Side-chain swaps in a nanobody against corrinoid adenosyltransferase

Our target is corrinoid adenosyltransferase: MTVNLTRIYTKLGDGGETHLGDMSRVPKTHPRIEAYGAVDELNAQLGVTLTVAGLPEAYAAWLRRVQNDLFDVGADLAVPHGGDRDRLRVHAGYTTWLEQACDEVNAGLAPLKSFVLPGGTPAAAHLHVARTVCRRAERRALGVDDGNPEVVRYLNRLSDLLFILSRGANGGDEPLWEPGASHQPPPPGAQDS

Our starting binder is a nanobody: DVQLQASGGGSVQAGGSLRLSCVASQNIFERSSSGWYRQVPGSQRERVALIFGSLTFYAGSVEGRFTISRDNAKNSIYLQMNNLKPEDSAVYYCRAEKRGVYWGQGTQVTVSS

Folding the sequences together gives this model.
Amino acid sequence: MTVNLTRIYTKLGDGGETHLGDMSRVPKTHPRIEAYGAVDELNAQLGVTLTVAGLPEAYAAWLRRVQNDLFDVGADLAVPHGGDRDRLRVHAGYTTWLEQACDEVNAGLAPLKSFVLPGGTPAAAHLHVARTVCRRAERRALGVDDGNPEVVRYLNRLSDLLFILSRGANGGDEPLWEPGASHQPPPPGAQDS
Amino acid sequence: DVQLQASGGGSVQAGGSLRLSCVASQNIFERSSSGWYRQVPGSQRERVALIFGSLTFYAGSVEGRFTISRDNAKNSIYLQMNNLKPEDSAVYYCRAEKRGVYWGQGTQVTVSS
């Protein structure tokens, strides 16, 4: 089926309402719309990450797969439970694949000694931004009544993958949190020579 | 310095099979982004297959016909190419990415029909 877009915009949403996937009308602040929008933003952020020089090719391939799977997540979020029984639904296999990718990258990383400061290489920094957007999308998905729990599981695991990829993109040399460091007086004689 | 040496190319009729090999001078394929690329003269090099750990990816044009594999003991990756088509004719390059990007010199595959 080819989508036929004859006009780029409409005024149907100008009054603060929009449609769910089952054609019911809801406020734009409806929890399903909030969750869908957060997933859309996450997917756009992955697109930004994919443009960054130095992103490993395996990571790029995985993120493109994730972008496609996030359309499935969005479609699942857009349809209330009890609607179209034949609609595409996110299943456990989506999350299992993320776990396999996590395990493969994590096996080559040393254990952390502290919390990570988000940043490092440009690729790692963008992966961290995507991670935090993903965590917000998960919180929004949790707010959806009668939502598919596999969506929340997927988003939770995806944030783990994005974290692990950020570590991989830093080669395991990520900056670490030093609690209270800016407010500790230097010991006598500890000044840089 | 890591050196990659690709081999196993040749001429084959459509429907045939070839197995490409890429041997590294050091252990580089374990836990690295490794794969096969191909190039026709005058075109950009295209990704054919990748392997990272147990995860694999294939270009749509080769999925179901090509299989990438790795043997860590031999510092090697392979590309098994089945049901070859004339459009698969190209120079095939292996690539590894682990603190830097390393390319093999390529091996010619020619599929006639």
């Amino acid at each position: 089926m080819t989508v036929n877009l004859t006009r780029i915009y409409t005024k149907l949403g100008d009054g603060g309402e929009t449609h769910l996937g089952d054609m019911s009308r809801v406020p734009k602040t409806h929890p399903r719309i909030e969750a869908y929008g957060a997933v859309d933003e996450l997917n756009a952020q992955l697109g930004v990450t994919l443009t960054v020089a130095g992103l490993p090719e395996a990571y790029a391939a995985w993120l493109r797969r994730v972008q496609n799977d996030l359309f499935d997540v969005g479609a699942d979020l857009a349809v209330p439970h009890g609607g179209d029984r034949d609609r595409l639904r996110v299943h456990a296999g989506y999350t299992t694949w993320l776990e396999q990718a996590c395990d493969e990258v994590n096996a080559g990383l040393a254990p952390l000694k502290s919390f990570v400061l988000p940043g490092g290489t440009p690729a790692a920094a963008h992966l961290h931004v995507a991670r935090t957007v993903c965590r917000r999308a998960e919180r929004r998905a949790l707010g959806v009544d009668d939502g598919n729990p596999e969506v929340v599981r997927y988003l939770n695991r995806l944030s783990d993958l994005l974290f692990i990829l950020s570590r991989g993109a830093n080669g395991g040399d990520e900056p670490l949190w030093e609690p209270g460091a800016s407010h500790q007086p230097p010991p006598p004689g500890a000044q840089d020579s | 310095d890591v050196q990659l040496q690709a081999s196993g190319g040749g001429s084959v009729q459509a429907g045939g099979s070839l197995r490409l090999s890429c041997v590294a001078s050091q252990n580089i394929f374990e836990r690295s982004s490794s794969g096969w690329y191909r190039q026709v003269p005058g075109s950009q090099r295209e990704r054919v297959a990748l392997i990272f750990g147990s995860l694999t990816f294939y270009a749509g044009s080769v999925e179901g016909r090509f299989t990438i594999s790795r043997d860590n003991a031999k510092n090697s990756i392979y590309l098994q190419m089945n049901n070859l088509k004339p459009e698969d004719s190209a120079v095939y390059y292996c690539r590894a990415e682990k603190r830097g990007v390393y390319w093999g010199q390529g091996t010619q595959v020619t599929v006639s029909s």

Residues are numbered sequentially along each chain, not by an antibody scheme. Every structure and binding effect here is computed rather than measured, and may be mistaken.

The site is mostly helical, with one stretch of the target around Glu57 to Trp62 and another from Trp97 to Gly108. The binder's CDR2 spans both, CDR1 touches Ala58 and Ala107, and CDR3 and the framework's Tyr37 and Arg47 gather around the target's Glu57. Each mutant carries one binder swap, made on the best design so far, which we call the current lead.

1. We begin in CDR2 with p.Ser54Asn. The serine hydrogen-bonds to the target's Glu104 through both backbone and side chain. This variant is predicted to bind worse, so we keep the starting design. Asparagine preserves those bonds and adds packing against Glu104, so the contacts do not explain the decline.

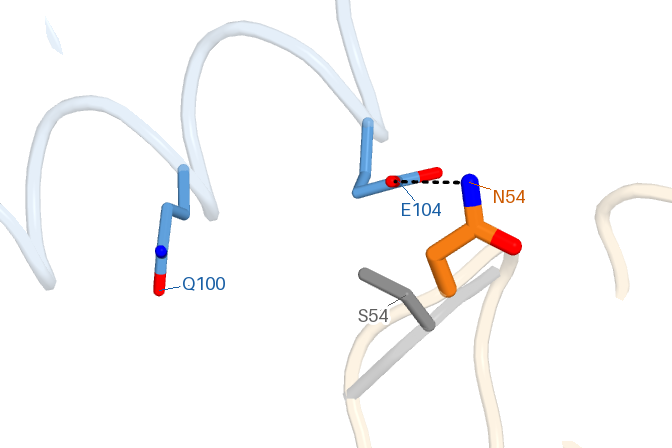
Here is p.Ser54Asn by the target's Gln100 and Glu104, with the old side chain gray, the new one orange and target residues blue. In every panel, a dashed line is a polar contact in that particular model; the text goes by what most predictions agree on, which may be fewer bonds.

2. Next is p.Phe57Tyr, on a CDR2 ring that rests against the target's Ala61. Predicted binding goes down, and we leave the swap behind. The mutant has no reliable placement on the target; perhaps the added hydroxyl finds no partner at the end of so long and rigid a side chain.

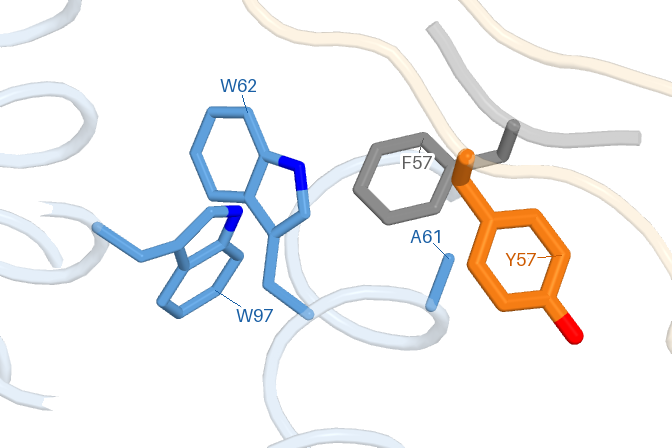
We see p.Phe57Tyr with the target's Ala61, Trp62 and Trp97.

3. Now p.Gly53Ser, where the CDR2 glycine only grazes the target's Glu104. The predicted consequence for complex formation is a large loss, and glycine stays. No convincing arrangement emerges. The loop may need a backbone shape that glycine adopts most easily, or it may lack room for a side chain.

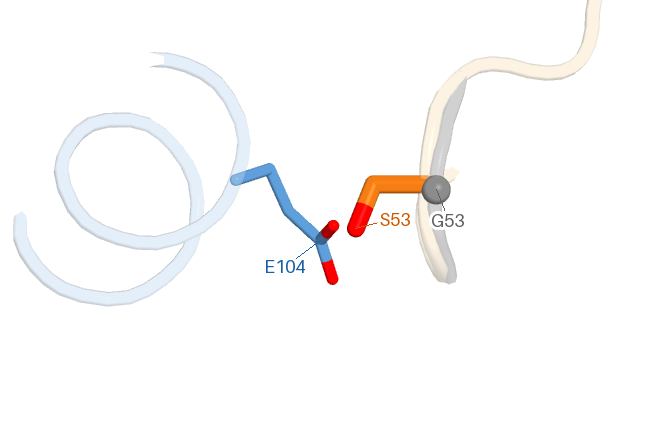
The p.Gly53Ser mutant is laid onto the lead's pose, near the target's Glu104.

4. In CDR3 we have p.Arg95Asn. The arginine lies against the target's Glu57 and forms a salt bridge with it. In the prediction, this binder badly underperforms the current lead and is dropped. Its position on the target is uncertain, but short, neutral asparagine plausibly cannot replace arginine's reach and charge.

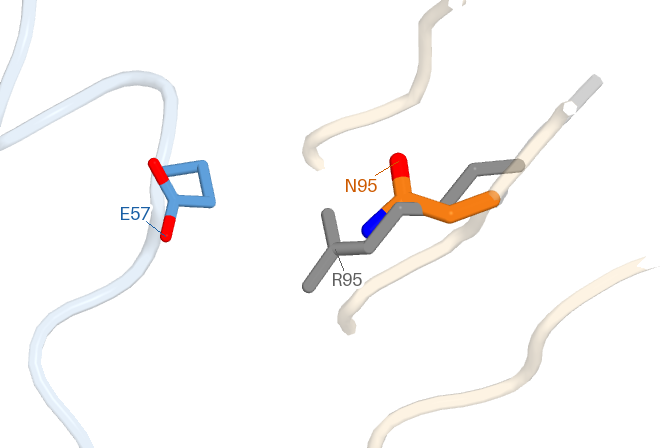
This view shows p.Arg95Asn and the target's Glu57.

5. Over in CDR1, Arg31 leans on the target's Ala107. When p.Arg31Asp goes into the current lead, predicted binding is greatly weakened, so we keep arginine. The model cannot place this mutant with confidence. Aspartate offers little packing surface, and its charge may be unwelcome near the target's Glu104.

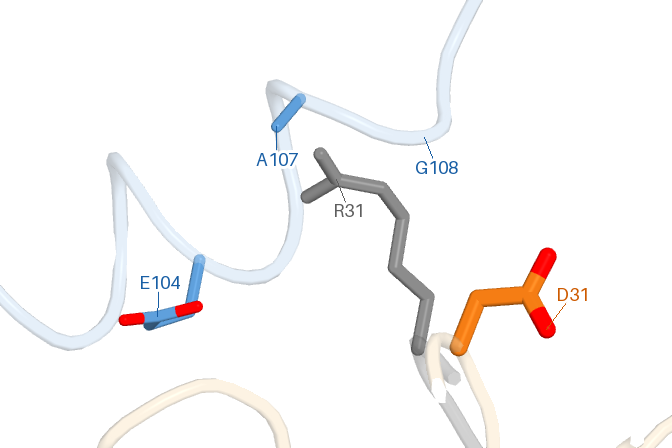
Overlaid on the lead's pose, p.Arg31Asp appears with the target's Glu104, Ala107 and Gly108.

6. With p.Gly53Ile we return to the glycine that skims the target's Glu104. The variant is predicted to bind far worse and is set aside, again without a dependable structure for the complex. Since small polar and bulky nonpolar replacements both suffer, the likely requirement is glycine itself.

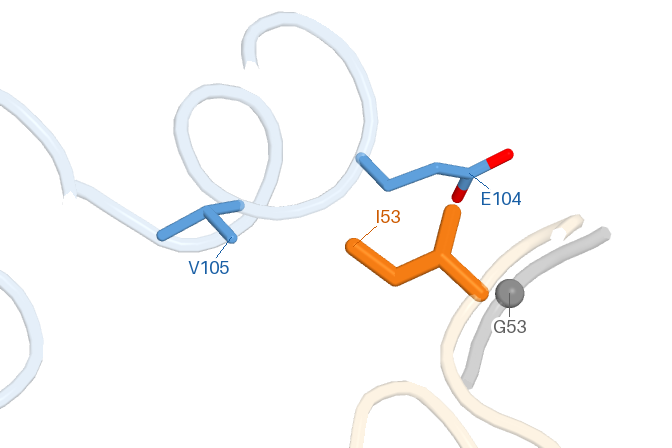
Here p.Gly53Ile is superposed on the lead's pose, by the target's Glu104 and Val105.

7. Consider p.Leu50Arg, at a CDR2 leucine that sits against the target's Glu57. Predicted binding falls sharply, and leucine remains. We get no trustworthy picture of the complex. Despite the nearby acid, a long cation may crowd a spot already served by the binder's Arg47 and Arg95.

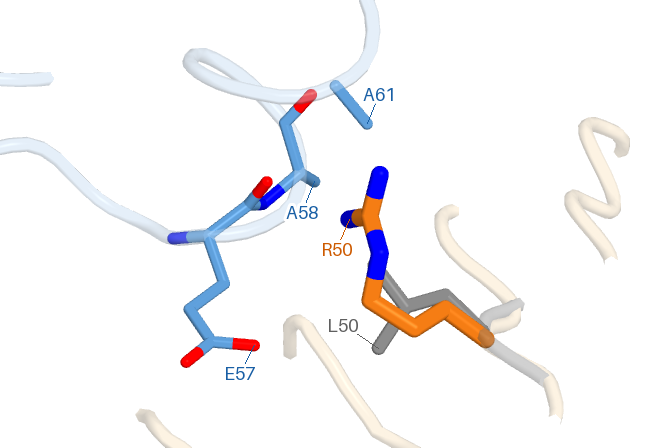
Placed in the lead's pose, p.Leu50Arg is shown with the target's Glu57, Ala58 and Ala61.

8. Then comes p.Ser33Gly in CDR1, where serine hydrogen-bonds to the backbone of the target's Ala58. The predicted result is a gain, and this becomes the current lead. Glycine gives up the bond and only brushes Ala58, so the contacts alone do not account for it. Removing the side chain may let neighboring residues settle more comfortably.

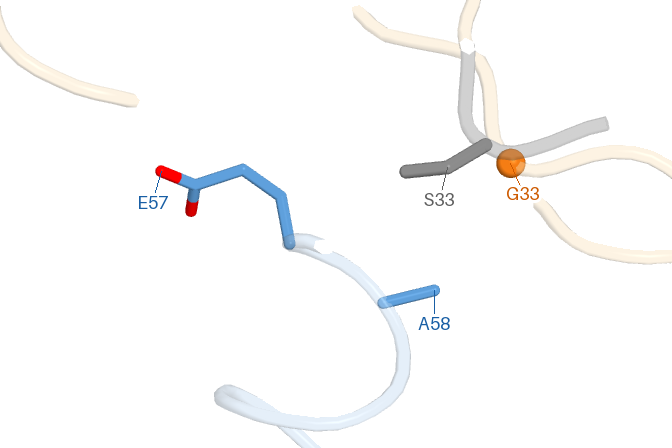
We see p.Ser33Gly beside the target's Glu57 and Ala58.

9. On that background we take p.Leu50Glu, again replacing the leucine that contacts the target's Glu57. The binder is expected to fall far short of the current lead, and we discard it. No clear binding mode appears. Repulsion between the acids is plausible, though the arginine result suggests that losing a compact nonpolar side chain matters too.

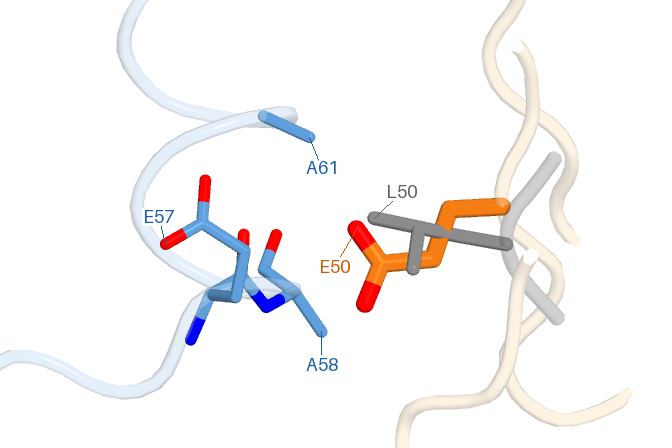
This is p.Leu50Glu with the target's Glu57, Ala58 and Ala61.

10. In the current lead, the binder's Arg95 makes only glancing contact with the target's Glu57. When p.Arg95Gly is introduced, predicted binding is much weaker, so arginine stays. Glycine makes no lasting contact. The binder's Glu97 now packs against the target's Glu57, but its Phe52 loses Ala58 and its Leu55 loses Glu104. Arginine may therefore support the wider interface, beyond any salt bridge.

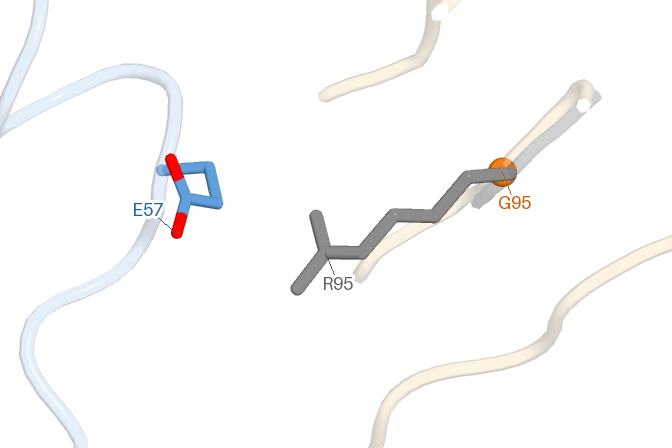
The close-up shows p.Arg95Gly near the target's Glu57.

11. Back in CDR2, p.Leu55Pro replaces a leucine nestled among the target's Trp62, Gln100, Ala101 and Glu104. This variant is predicted to bind much worse and goes no further. Its placement is unresolved. Proline probably gives up nonpolar packing while also constraining the loop's backbone.

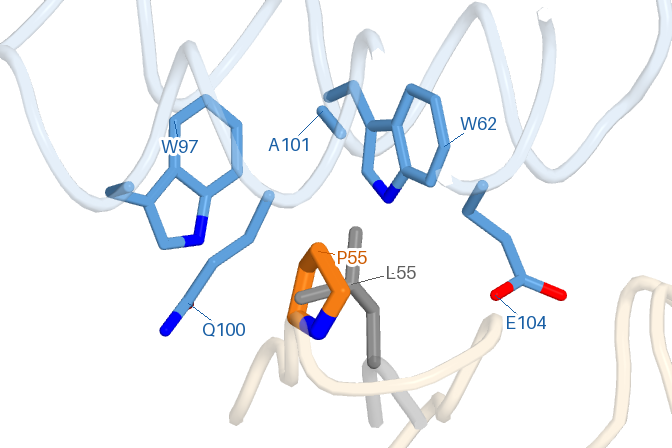
Here p.Leu55Pro appears with the target's Trp62, Trp97, Gln100, Ala101 and Glu104.

12. Next is p.Phe57Glu. In the current lead, this phenylalanine touches the target's Ala61, Trp62 and Trp97. Predicted binding goes up, and we carry the swap forward. The binder's new glutamate keeps contact with Trp62 and forms a salt bridge with the target's Arg65, while the binder's Leu50 picks up Ala58. A flexible acid may suit this spot because it can pair with a charge, which neither aromatic ring can do through a salt bridge.

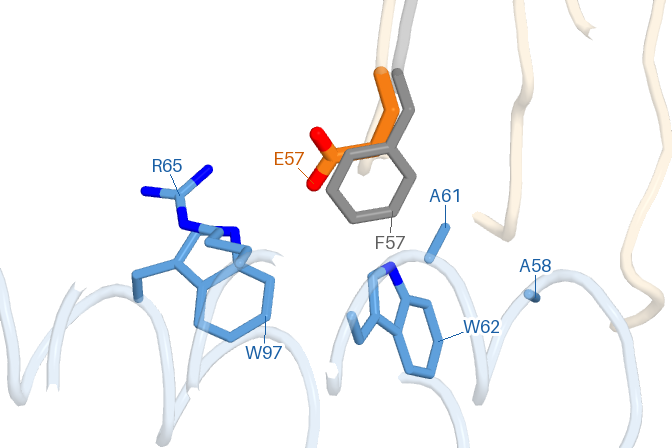
We see p.Phe57Glu among the target's Ala58, Ala61, Trp62, Arg65 and Trp97.

13. Now p.Leu50Tyr, with the leucine resting on the target's Ala58. The modelled consequence is a heavy loss, and the lead is unchanged. No credible complex emerges, perhaps because the ring is too large. Taken with arginine and glutamate, this points to a snug, nonpolar position.

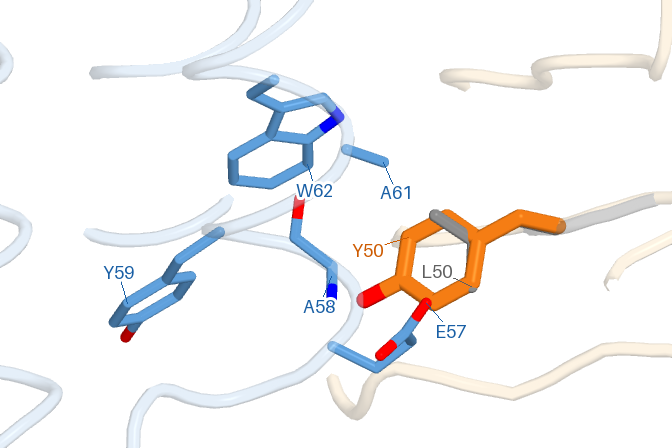
Laid onto the lead's pose, p.Leu50Tyr is drawn with the target's Glu57, Ala58, Tyr59, Ala61 and Trp62.

14. With p.Ser54Tyr we revisit the serine that hydrogen-bonds to the target's Glu104. This binder is predicted to underperform the current lead, so serine stays. The backbone bond survives, but the side-chain bond is gone. Because asparagine keeps its bonds and also fares worse, serine's small size may matter as well as its hydroxyl.

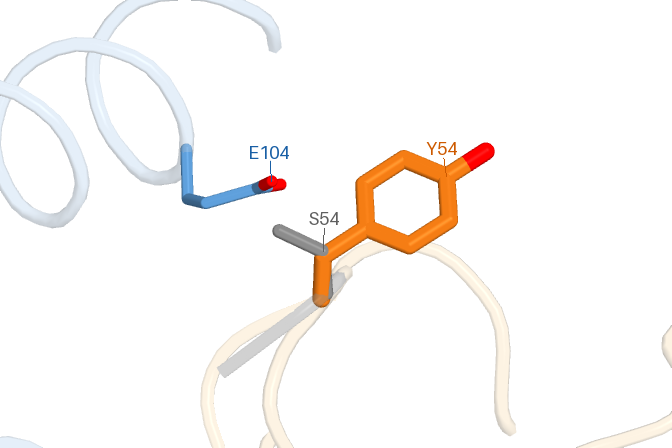
This view has p.Ser54Tyr next to the target's Glu104.

15. The binder's Phe52, in CDR2, bridges the target's Ala58, Trp62, Glu104 and Val105. When p.Phe52Tyr is introduced, predicted binding is essentially unchanged, and we retain phenylalanine. Tyrosine loses Ala58 but keeps the rest, suggesting that the ring does the work and the hydroxyl is tolerated.

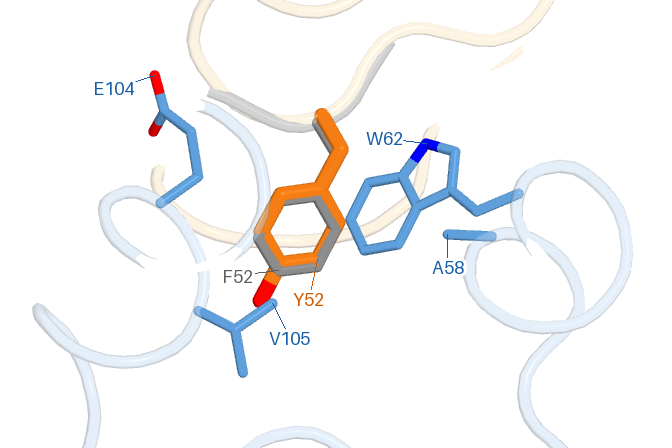
Here is p.Phe52Tyr with the target's Ala58, Trp62, Glu104 and Val105.

16. We turn to p.Arg31His, at the CDR1 arginine lying on the target's Ala107. This variant is predicted to bind better and becomes the current lead. Histidine covers both Ala107 and Gly108. Elsewhere, the binder's Leu50 regains the target's Glu57, and the binder's own Glu57 slips off Trp62. A flat, largely neutral ring plausibly fits these small residues better than flexible arginine or acidic aspartate.

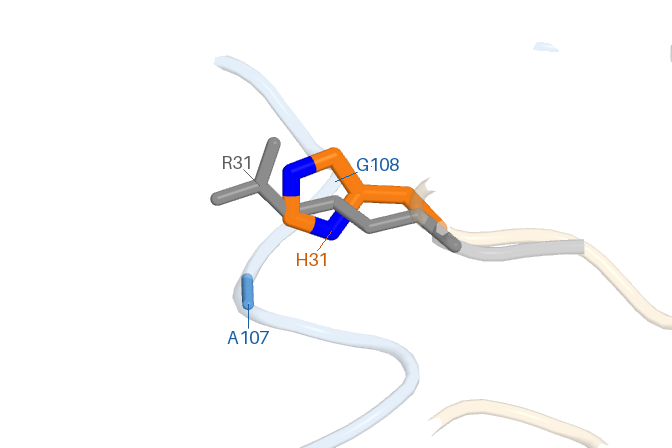
We see p.Arg31His with the target's Ala107 and Gly108.

The best design overall carries p.Arg31His/p.Ser33Gly/p.Phe57Glu. It is predicted to bind far better than the start, with a confidently modelled interface.

Its sequence is: DVQLQASGGGSVQAGGSLRLSCVASQNIFEHSGSGWYRQVPGSQRERVALIFGSLTEYAGSVEGRFTISRDNAKNSIYLQMNNLKPEDSAVYYCRAEKRGVYWGQGTQVTVSS

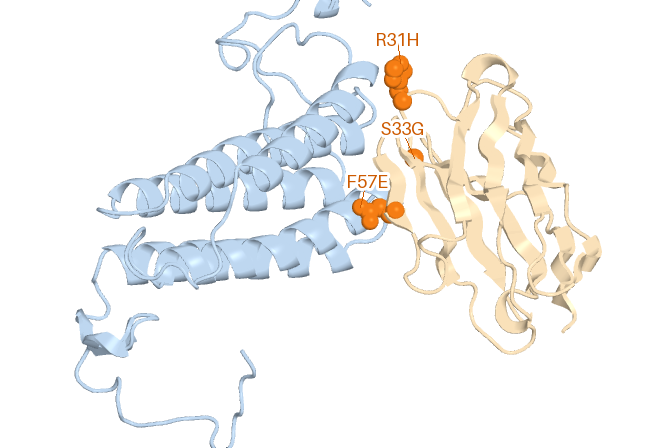
The whole final complex has the target pale blue, the binder pale orange and the side chains that differ from the start as orange spheres.

So what does this target want? The predictions favor a nonpolar core in CDR2: an aromatic ring at binder position 52 and leucine at 55, both against the target's Trp62 and the helix bearing Glu104, with a compact leucine at 50. They favor glycine at 53 and a small serine at 54 to hydrogen-bond with Glu104.

The target's Glu57 is the polar anchor in the model, held by the binder's Tyr37, Arg47 and Glu97, none of which is varied here. Nearby, the predictions favor keeping the binder's Arg95 and having glycine at 33. They also prefer histidine at 31, over the target's Ala107 and Gly108, and glutamate at 57, toward the target's Arg65. Neither the binder's Arg95 nor its Glu57 shows a steady contact in the final model, so their exact roles remain uncertain.

On the binder, the predictions argue against charge or bulk at 50, a side chain at 53, larger residues at 54, proline at 55, tyrosine at 57, aspartate at 31, and shortening the arginine at 95.